Substitutions in a nanobody against a nucleotidyltransferase domain

The target is a bacterial nucleotidyltransferase domain-containing protein.

Target sequence: MHRILTDNMDKIKVLCIRHNVKSLHAFGSVCTDKFDINSDIDLLISFKPMNYAEYGDTYFELAEKFEFLFKRPVDLITDKSLSNPYFIESVNLTKIPVYEA

Starting nanobody, numbered sequentially along the chain: QVQLQESGGGLVQAGGSLRLSCAASRSISRRYIMNWYRQPPGMQRELVATILSSGLPFYADSVKGRFTISRDRARNTVYLQMNSLKPEDTGVYYCNALANFAIDPSDYGYWGQGTQVTVSS

Structure prediction before any mutation:
Amino acid sequence: MHRILTDNMDKIKVLCIRHNVKSLHAFGSVCTDKFDINSDIDLLISFKPMNYAEYGDTYFELAEKFEFLFKRPVDLITDKSLSNPYFIESVNLTKIPVYEA
Amino acid sequence: QVQLQESGGGLVQAGGSLRLSCAASRSISRRYIMNWYRQPPGMQRELVATILSSGLPFYADSVKGRFTISRDRARNTVYLQMNSLKPEDTGVYYCNALANFAIDPSDYGYWGQGTQVTVSS
């Protein structure tokens, strides 16, 4: 697991708890030797049940706070967006658990 | 509302190349997964390639090594470079934008009108 994740783990956990996160995984370049100063962070997220009115604010606030924390763009993708089988296959082979409620 | 417009299709001989473009009417680069699908004659639409806002690409096995998906965030445009084309690559190619933040399988984003690619023997 890359230092950008492990060095920030306590802050990541606090953000996940505050934003009703069920699970968070990293995938893409942050899980490989290819991660560099120009790399975005790719995260796969699942939320605990919440009402529809709260969801939009919760998602976008969390995405913004992760970008502030990591000082780079964050591609925060929900498990519901995993309808693409090629994306699903690649993510499942390479993902690393970061947070589990 | 996001509108997607494909271009760059045409008739090409087997072994040739085409570059498809998908222009978006507004910025979608940070919140959408961009896909290329194709519909071969008489068949269902199938996924060809995907690119995340991070630039991370994914390909169907049938096109791996021959096709390259890329995106230009400044121009809100996604490209599909298709090399070593085969007759089986013939079909209508569609651009699709799928929201990163989908909460329901029916929360799919936007589709273009399609561009025809015909590869002759």

All structures and binding outcomes here are computed predictions, with no measured affinities behind them.

1. Problem: The binder's Ser54, in CDR2, rests against target Asp40 and hydrogen-bonds to Asp42. If the binder carried Ser54Val, would its predicted binding get stronger? Solution: No, it would weaken greatly. No reliable pose emerges. Valine probably suffers from placing a branched hydrocarbon beside carboxylates that it cannot hydrogen-bond to.

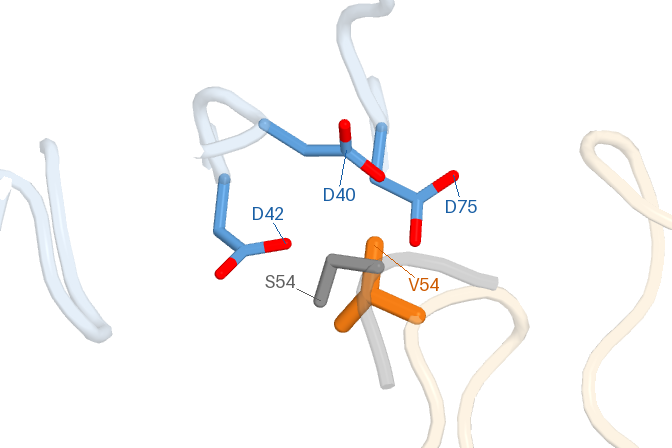
Ser54Val beside target Asp40, Asp42 and Asp75, with the old side chain gray, the new one orange and target residues blue. Throughout, dashed lines are the polar contacts of just the one model drawn; the text follows the consensus of the predictions, so the two can differ.

2. Problem: The binder's Asp104, in CDR3, makes no lasting contact with the target. Is Asp104Leu expected to be affinity-enhancing or affinity-reducing? Solution: Expected to be neither, so it is not adopted. Leucine finds no steady partner either, which probably explains the indifference. Elsewhere, binder Arg31 loses touch with target Phe60 at no evident cost.

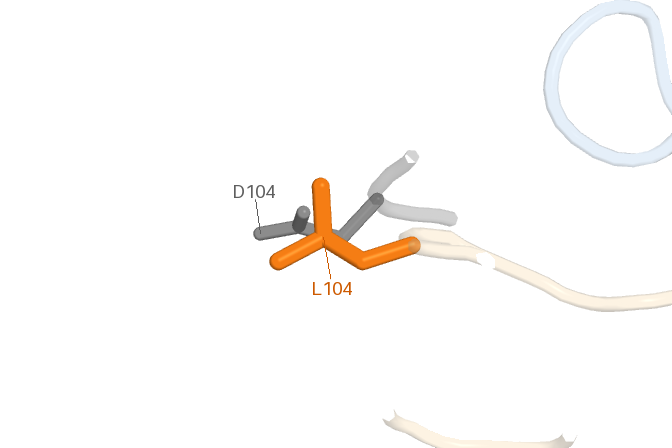
Asp104Leu, with no target residue close enough to be drawn.

3. Problem: In CDR2, binder Leu52 nestles against target Phe27, Ile77 and Phe87, while binder Tyr59 grazes target Tyr86. In CDR3, Leu98 skims target Ser81 and Ser83. Does Leu52His+Tyr59Asp+Leu98Asp make a better or a worse binder in the prediction? Solution: A far worse binder, which cannot be placed with confidence. A polar ring in a hydrophobic patch and two new charges at the margins are all plausible liabilities, but this candidate cannot separate them.

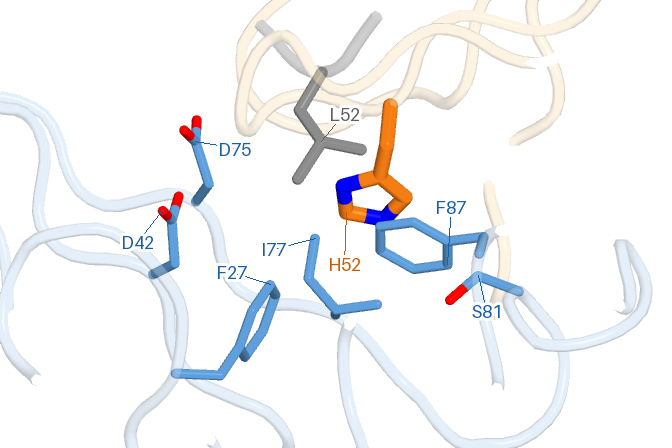
Leu52His among target Phe27, Ile77, Phe87 and their neighbours.

4. Problem: Consider binder Leu52 alone, against the same Phe27, Ile77 and Phe87 of the target. Would Leu52His strengthen the modelled grip? Solution: No, it weakens the grip, and the pose is again uncertain. Histidine probably fits this oily surface poorly. The decline is smaller than in candidate 3, suggesting that one or both aspartates added to the damage there.

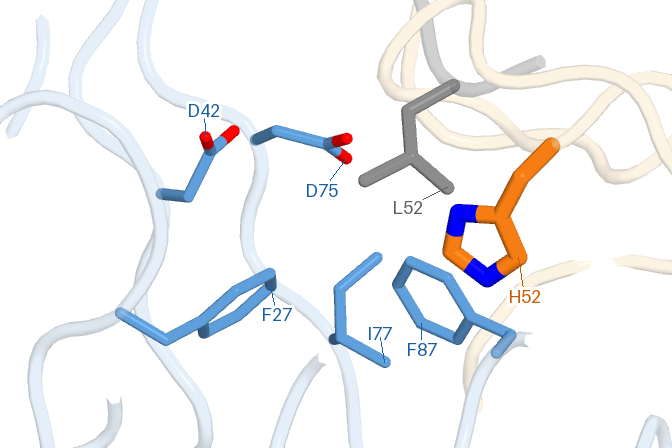
Leu52His with target Phe27, Asp42, Asp75, Ile77 and Phe87.

5. Problem: Binder Leu52 covers the hydrophobic patch, and Asn100 in CDR3 lies against target Ile77, pairs backbone to backbone with Thr78 and makes backbone hydrogen bonds involving Thr78 and Ser81. Does Leu52Ala+Asn100Trp show enhanced predicted affinity over the running best? Solution: No, sharply diminished, with no dependable pose. Alanine may leave the patch underfilled, and tryptophan may crowd the backbone pairing. Either or both could be responsible.

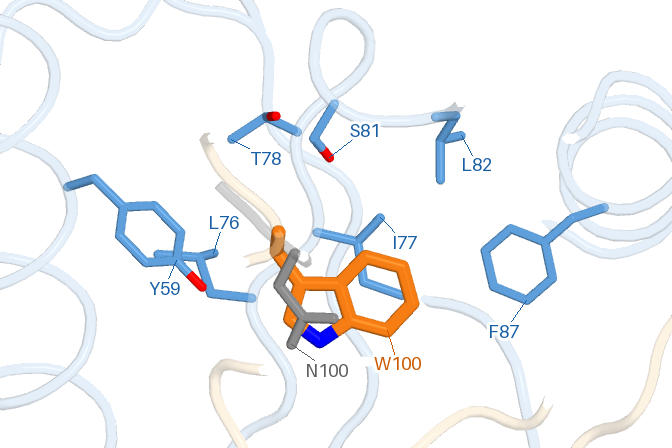
Asn100Trp near target Tyr59, Ile77, Thr78, Ser81 and Phe87.

6. Problem: Return to binder Ser54, which touches target Asp40 and hydrogen-bonds to Asp42. With Ser54Ala, would computed binding get stronger? Solution: No, it would weaken, and no trustworthy pose is found. Alanine removes only the hydroxyl, so that hydrogen bond probably matters. Valine's added bulk may explain its steeper fall.

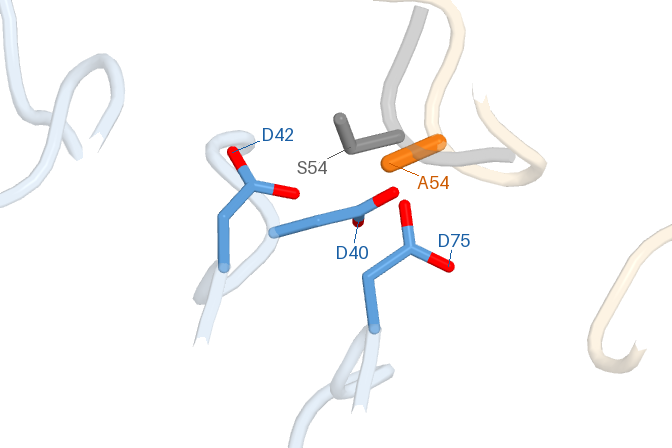
Ser54Ala beside target Asp40, Asp42 and Asp75.

7. Problem: Binder Leu52 contacts target Phe27, Ile77 and Phe87, and the neighbouring Ser53 hydrogen-bonds to target Asp75. Is Leu52Ile+Ser53Gly expected to enhance or reduce affinity? Solution: Expected to enhance it, and this becomes the running best. Ile52 keeps all three hydrophobic partners, while Gly53 only brushes Asp40 and Asp75. Binder Arg30 moves its salt bridge from target Glu67 to Asp40, and binder Arg73 loses its own bridge to Asp40. Isoleucine's shape or glycine's backbone freedom may seat CDR2 better, though this candidate cannot say which.

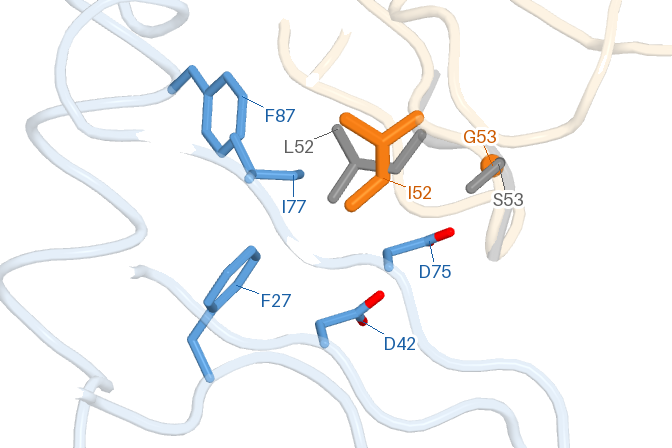
Leu52Ile+Ser53Gly with target Phe27, Asp42, Asp75, Ile77 and Phe87.

8. Problem: Binder Gly53 lightly touches target Asp40 and Asp75, Phe58 in CDR2 lies against target Phe87 and Ser90, and Ile103 in CDR3 meets the helical Tyr52 and Tyr55 of the target. Is Gly53Ser+Phe58Tyr+Ile103His predicted to give a better or a worse binder? Solution: A worse binder. Yet Ser53 regains the hydrogen bond to Asp75, Tyr58 and His103 keep their predecessors' partners, and binder Ala102 adds a backbone hydrogen bond to Tyr55. The contacts do not explain the decline, and no single substitution can be blamed.

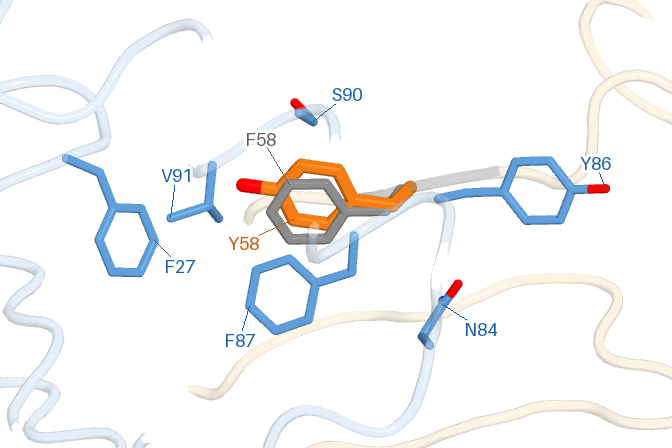
Phe58Tyr near target Asn84, Tyr86, Phe87, Ser90 and Val91.

9. Problem: Binder Ile103 sits against target Tyr52 and Tyr55. Would Ile103Arg tighten the modelled grip? Solution: Yes, it strengthens binding, and it joins Ile52 and Gly53 in the running best. Arginine touches the same two tyrosines, so no new partner accounts for the gain. Its long chain and flat, positively charged tip may suit the aromatic rings better.

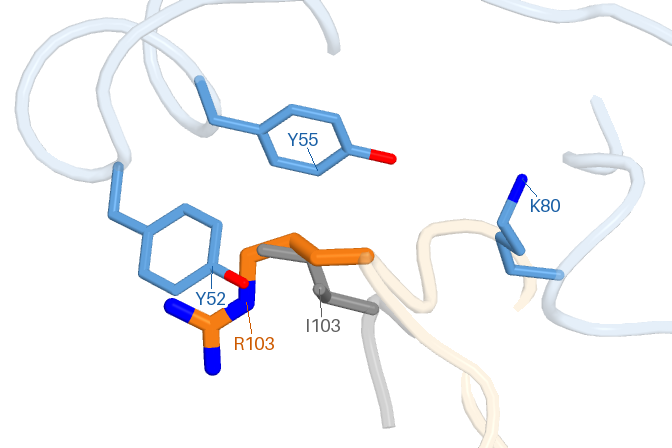
Ile103Arg with target Tyr52, Tyr55 and Lys80.

10. Problem: In CDR1, binder Arg30 now forms salt bridges with target Asp40 and Asp75 and leans on Pro73. Does Arg30Met show enhanced computed affinity over the running best? Solution: No, diminished. Methionine reaches all three residues but cannot form salt bridges. Binder Arg73 regains its bridge to Asp40 and Asn100 hydrogen-bonds to Asp75, without making up the difference. A long nonpolar chain probably sits poorly against these carboxylates.

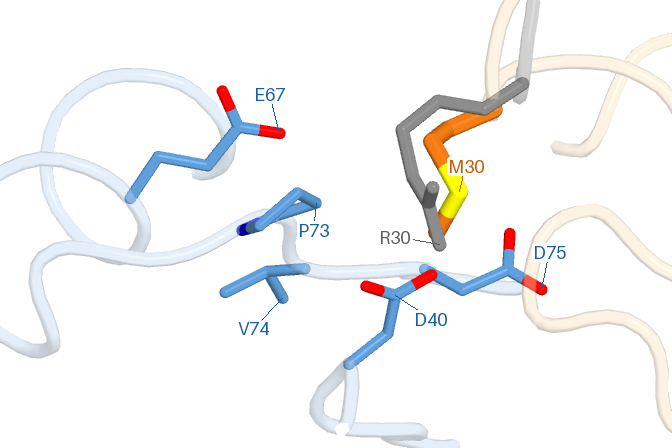
Arg30Met among target Asp40, Glu67, Pro73, Val74 and Asp75.

11. Problem: Binder Ile52 rests on target Phe27, Ile77 and Phe87. If the binder carried Ile52Leu, restoring the starting residue, would predicted binding get stronger? Solution: No, it would weaken. Leucine has the same partners, so the difference probably lies in shape, with isoleucine branching closer to the backbone. This isolates a benefit of Ile52 in the present background, while leaving the contribution of Gly53 open.

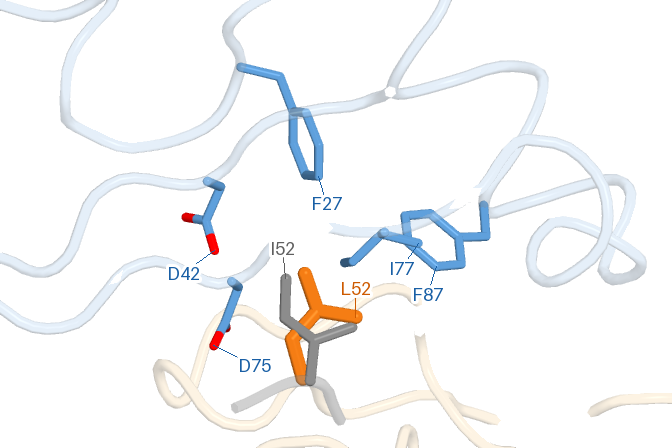
Ile52Leu with target Phe27, Asp42, Asp75, Ile77 and Phe87.

12. Problem: Binder Ser54 touches target Asp40, hydrogen-bonds to Asp42 and now has a backbone hydrogen bond to Asp75. Binder Phe58 contacts target Phe87 and Ser90. Is Ser54Met+Phe58His expected to be affinity-enhancing or affinity-reducing? Solution: Expected to be strongly reducing, with the binder's placement left unresolved. Losing the hydroxyl at position 54 fits the earlier declines with valine and alanine, but a smaller, more polar ring against Phe87 may also contribute.

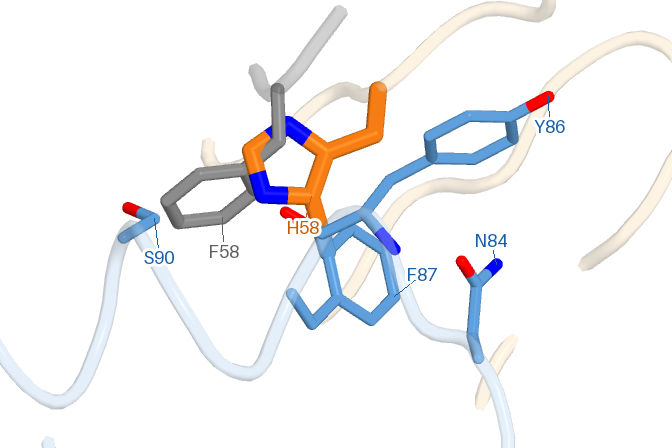
Phe58His near target Asn84, Tyr86, Phe87 and Ser90.

13. Problem: In CDR3, binder Phe101 presses against the helical Tyr59 and Phe60 of the target and makes a backbone hydrogen bond to Tyr55. Binder Asp107 and Tyr108 have no persistent target contacts. Is Phe101Gly+Asp107Glu+Tyr108Asp modelled as a better or a worse binder? Solution: A better binder, and all three substitutions enter the running best. Gly101 keeps the hydrogen bond but gives up the aromatic packing, while Glu107 and Asp108 stay clear of the target. These contacts do not account for the gain. The loop may settle more favorably, but no one substitution can take the credit.

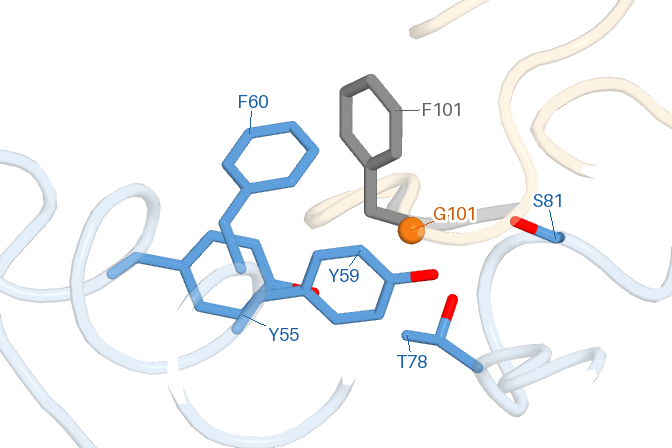
Phe101Gly near target Tyr55, Tyr59, Phe60, Thr78 and Ser81.

14. Problem: In the running best, binder Arg30 has no salt bridges left and contacts only target Pro73. Would Arg30Ser strengthen the predicted grip? Solution: No, binding stays roughly where it was, and arginine remains. Serine makes only glancing contact with target Glu67, Pro73, Val74 and Asp75. Unlike methionine earlier, it displaces no salt bridge and puts no hydrophobic chain by the acids, which may be why it is tolerated.

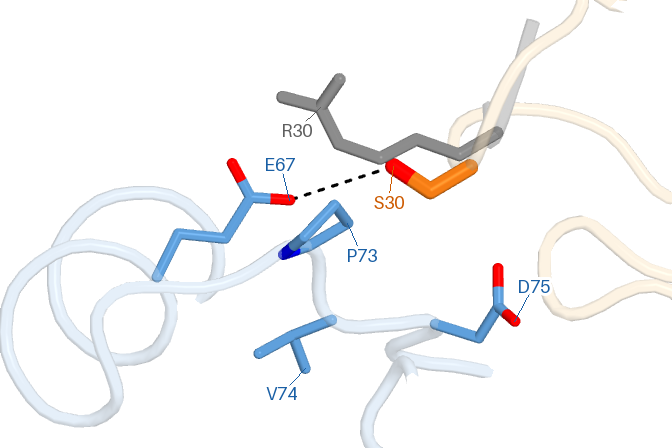
Arg30Ser with target Glu67, Pro73, Val74 and Asp75.

15. Problem: Binder Ile33, in CDR1, touches target Ile77 and Ser81. Does Ile33Val show enhanced predicted affinity over the running best? Solution: No, comparable, and isoleucine stays. The shorter valine keeps only Ile77. Binder Thr50 trades its hydrogen bond to target Asn84 for contact with Phe87, and binder Ile52 and Phe58 gain target Asp42 and Val91, respectively. Binder Ala102 loses its hydrogen bond to target Tyr55 and its packing against Ser81. The gains and losses appear to cancel.

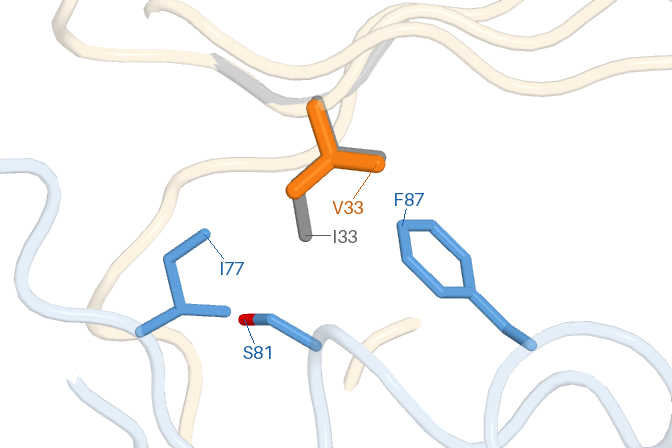
Ile33Val with target Ile77, Ser81 and Phe87.

16. Problem: Binder Leu98, in CDR3, now lies against target Ser81. With Leu98His, would modelled binding get stronger? Solution: No, it would weaken, so leucine is kept. Histidine still reaches Ser81, but binder Ala102 loses contact with target Lys80. The rigid, polar ring may disturb how CDR3 lies along this helix.

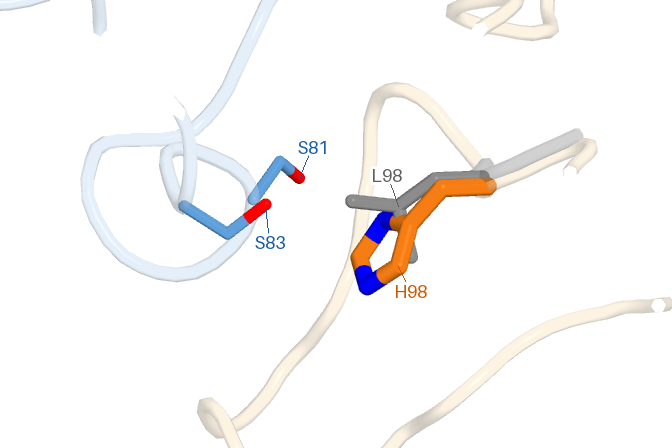
Leu98His beside target Ser81 and Ser83.

The best design overall is candidate 13, which differs from the start by Leu52Ile+Ser53Gly+Phe101Gly+Ile103Arg+Asp107Glu+Tyr108Asp. It is predicted to bind far better than the starting nanobody, with moderate confidence in the modelled interface.

Final sequence: QVQLQESGGGLVQAGGSLRLSCAASRSISRRYIMNWYRQPPGMQRELVATIIGSGLPFYADSVKGRFTISRDRARNTVYLQMNSLKPEDTGVYYCNALANGARDPSEDGYWGQGTQVTVSS

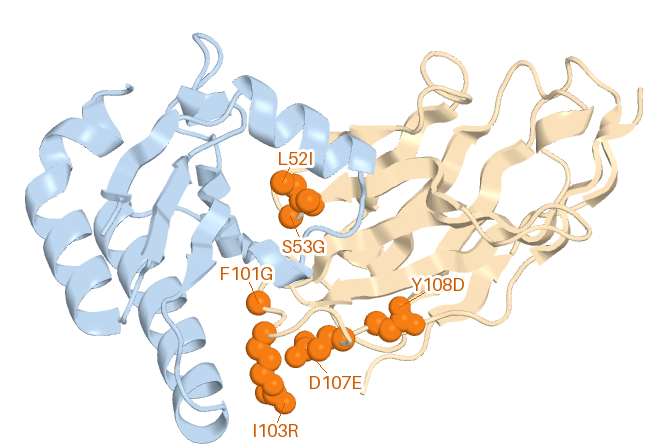
The whole final complex, with the target pale blue, the binder pale orange and side chains that differ from the start as orange spheres.

What does this target want from a binder? In CDR2, the predictions favor a branched hydrophobic side chain at position 52, isoleucine over leucine, against target Phe27, Ile77 and Phe87. They also favor the small hydroxyl of Ser54 among target Asp40, Asp42 and Asp75. Binder Leu56 and Phe58 extend the hydrophobic contact, although Phe58 is only ever replaced alongside other residues.

In CDR3, binder residues 99 to 102 make backbone hydrogen bonds with target Tyr55, Thr78 and Ser81. Glycine can serve at 101, at least together with Glu107 and Asp108. The predictions prefer arginine to isoleucine at 103, against target Tyr52 and Tyr55, and leucine to histidine at 98.

Serine at binder position 30, valine at 33 and leucine at 104 are each neutral where tried. The predictions argue against nonpolar replacements for Ser54, histidine at 52 or 98, and methionine at 30 where it displaces salt bridges to the target's aspartates.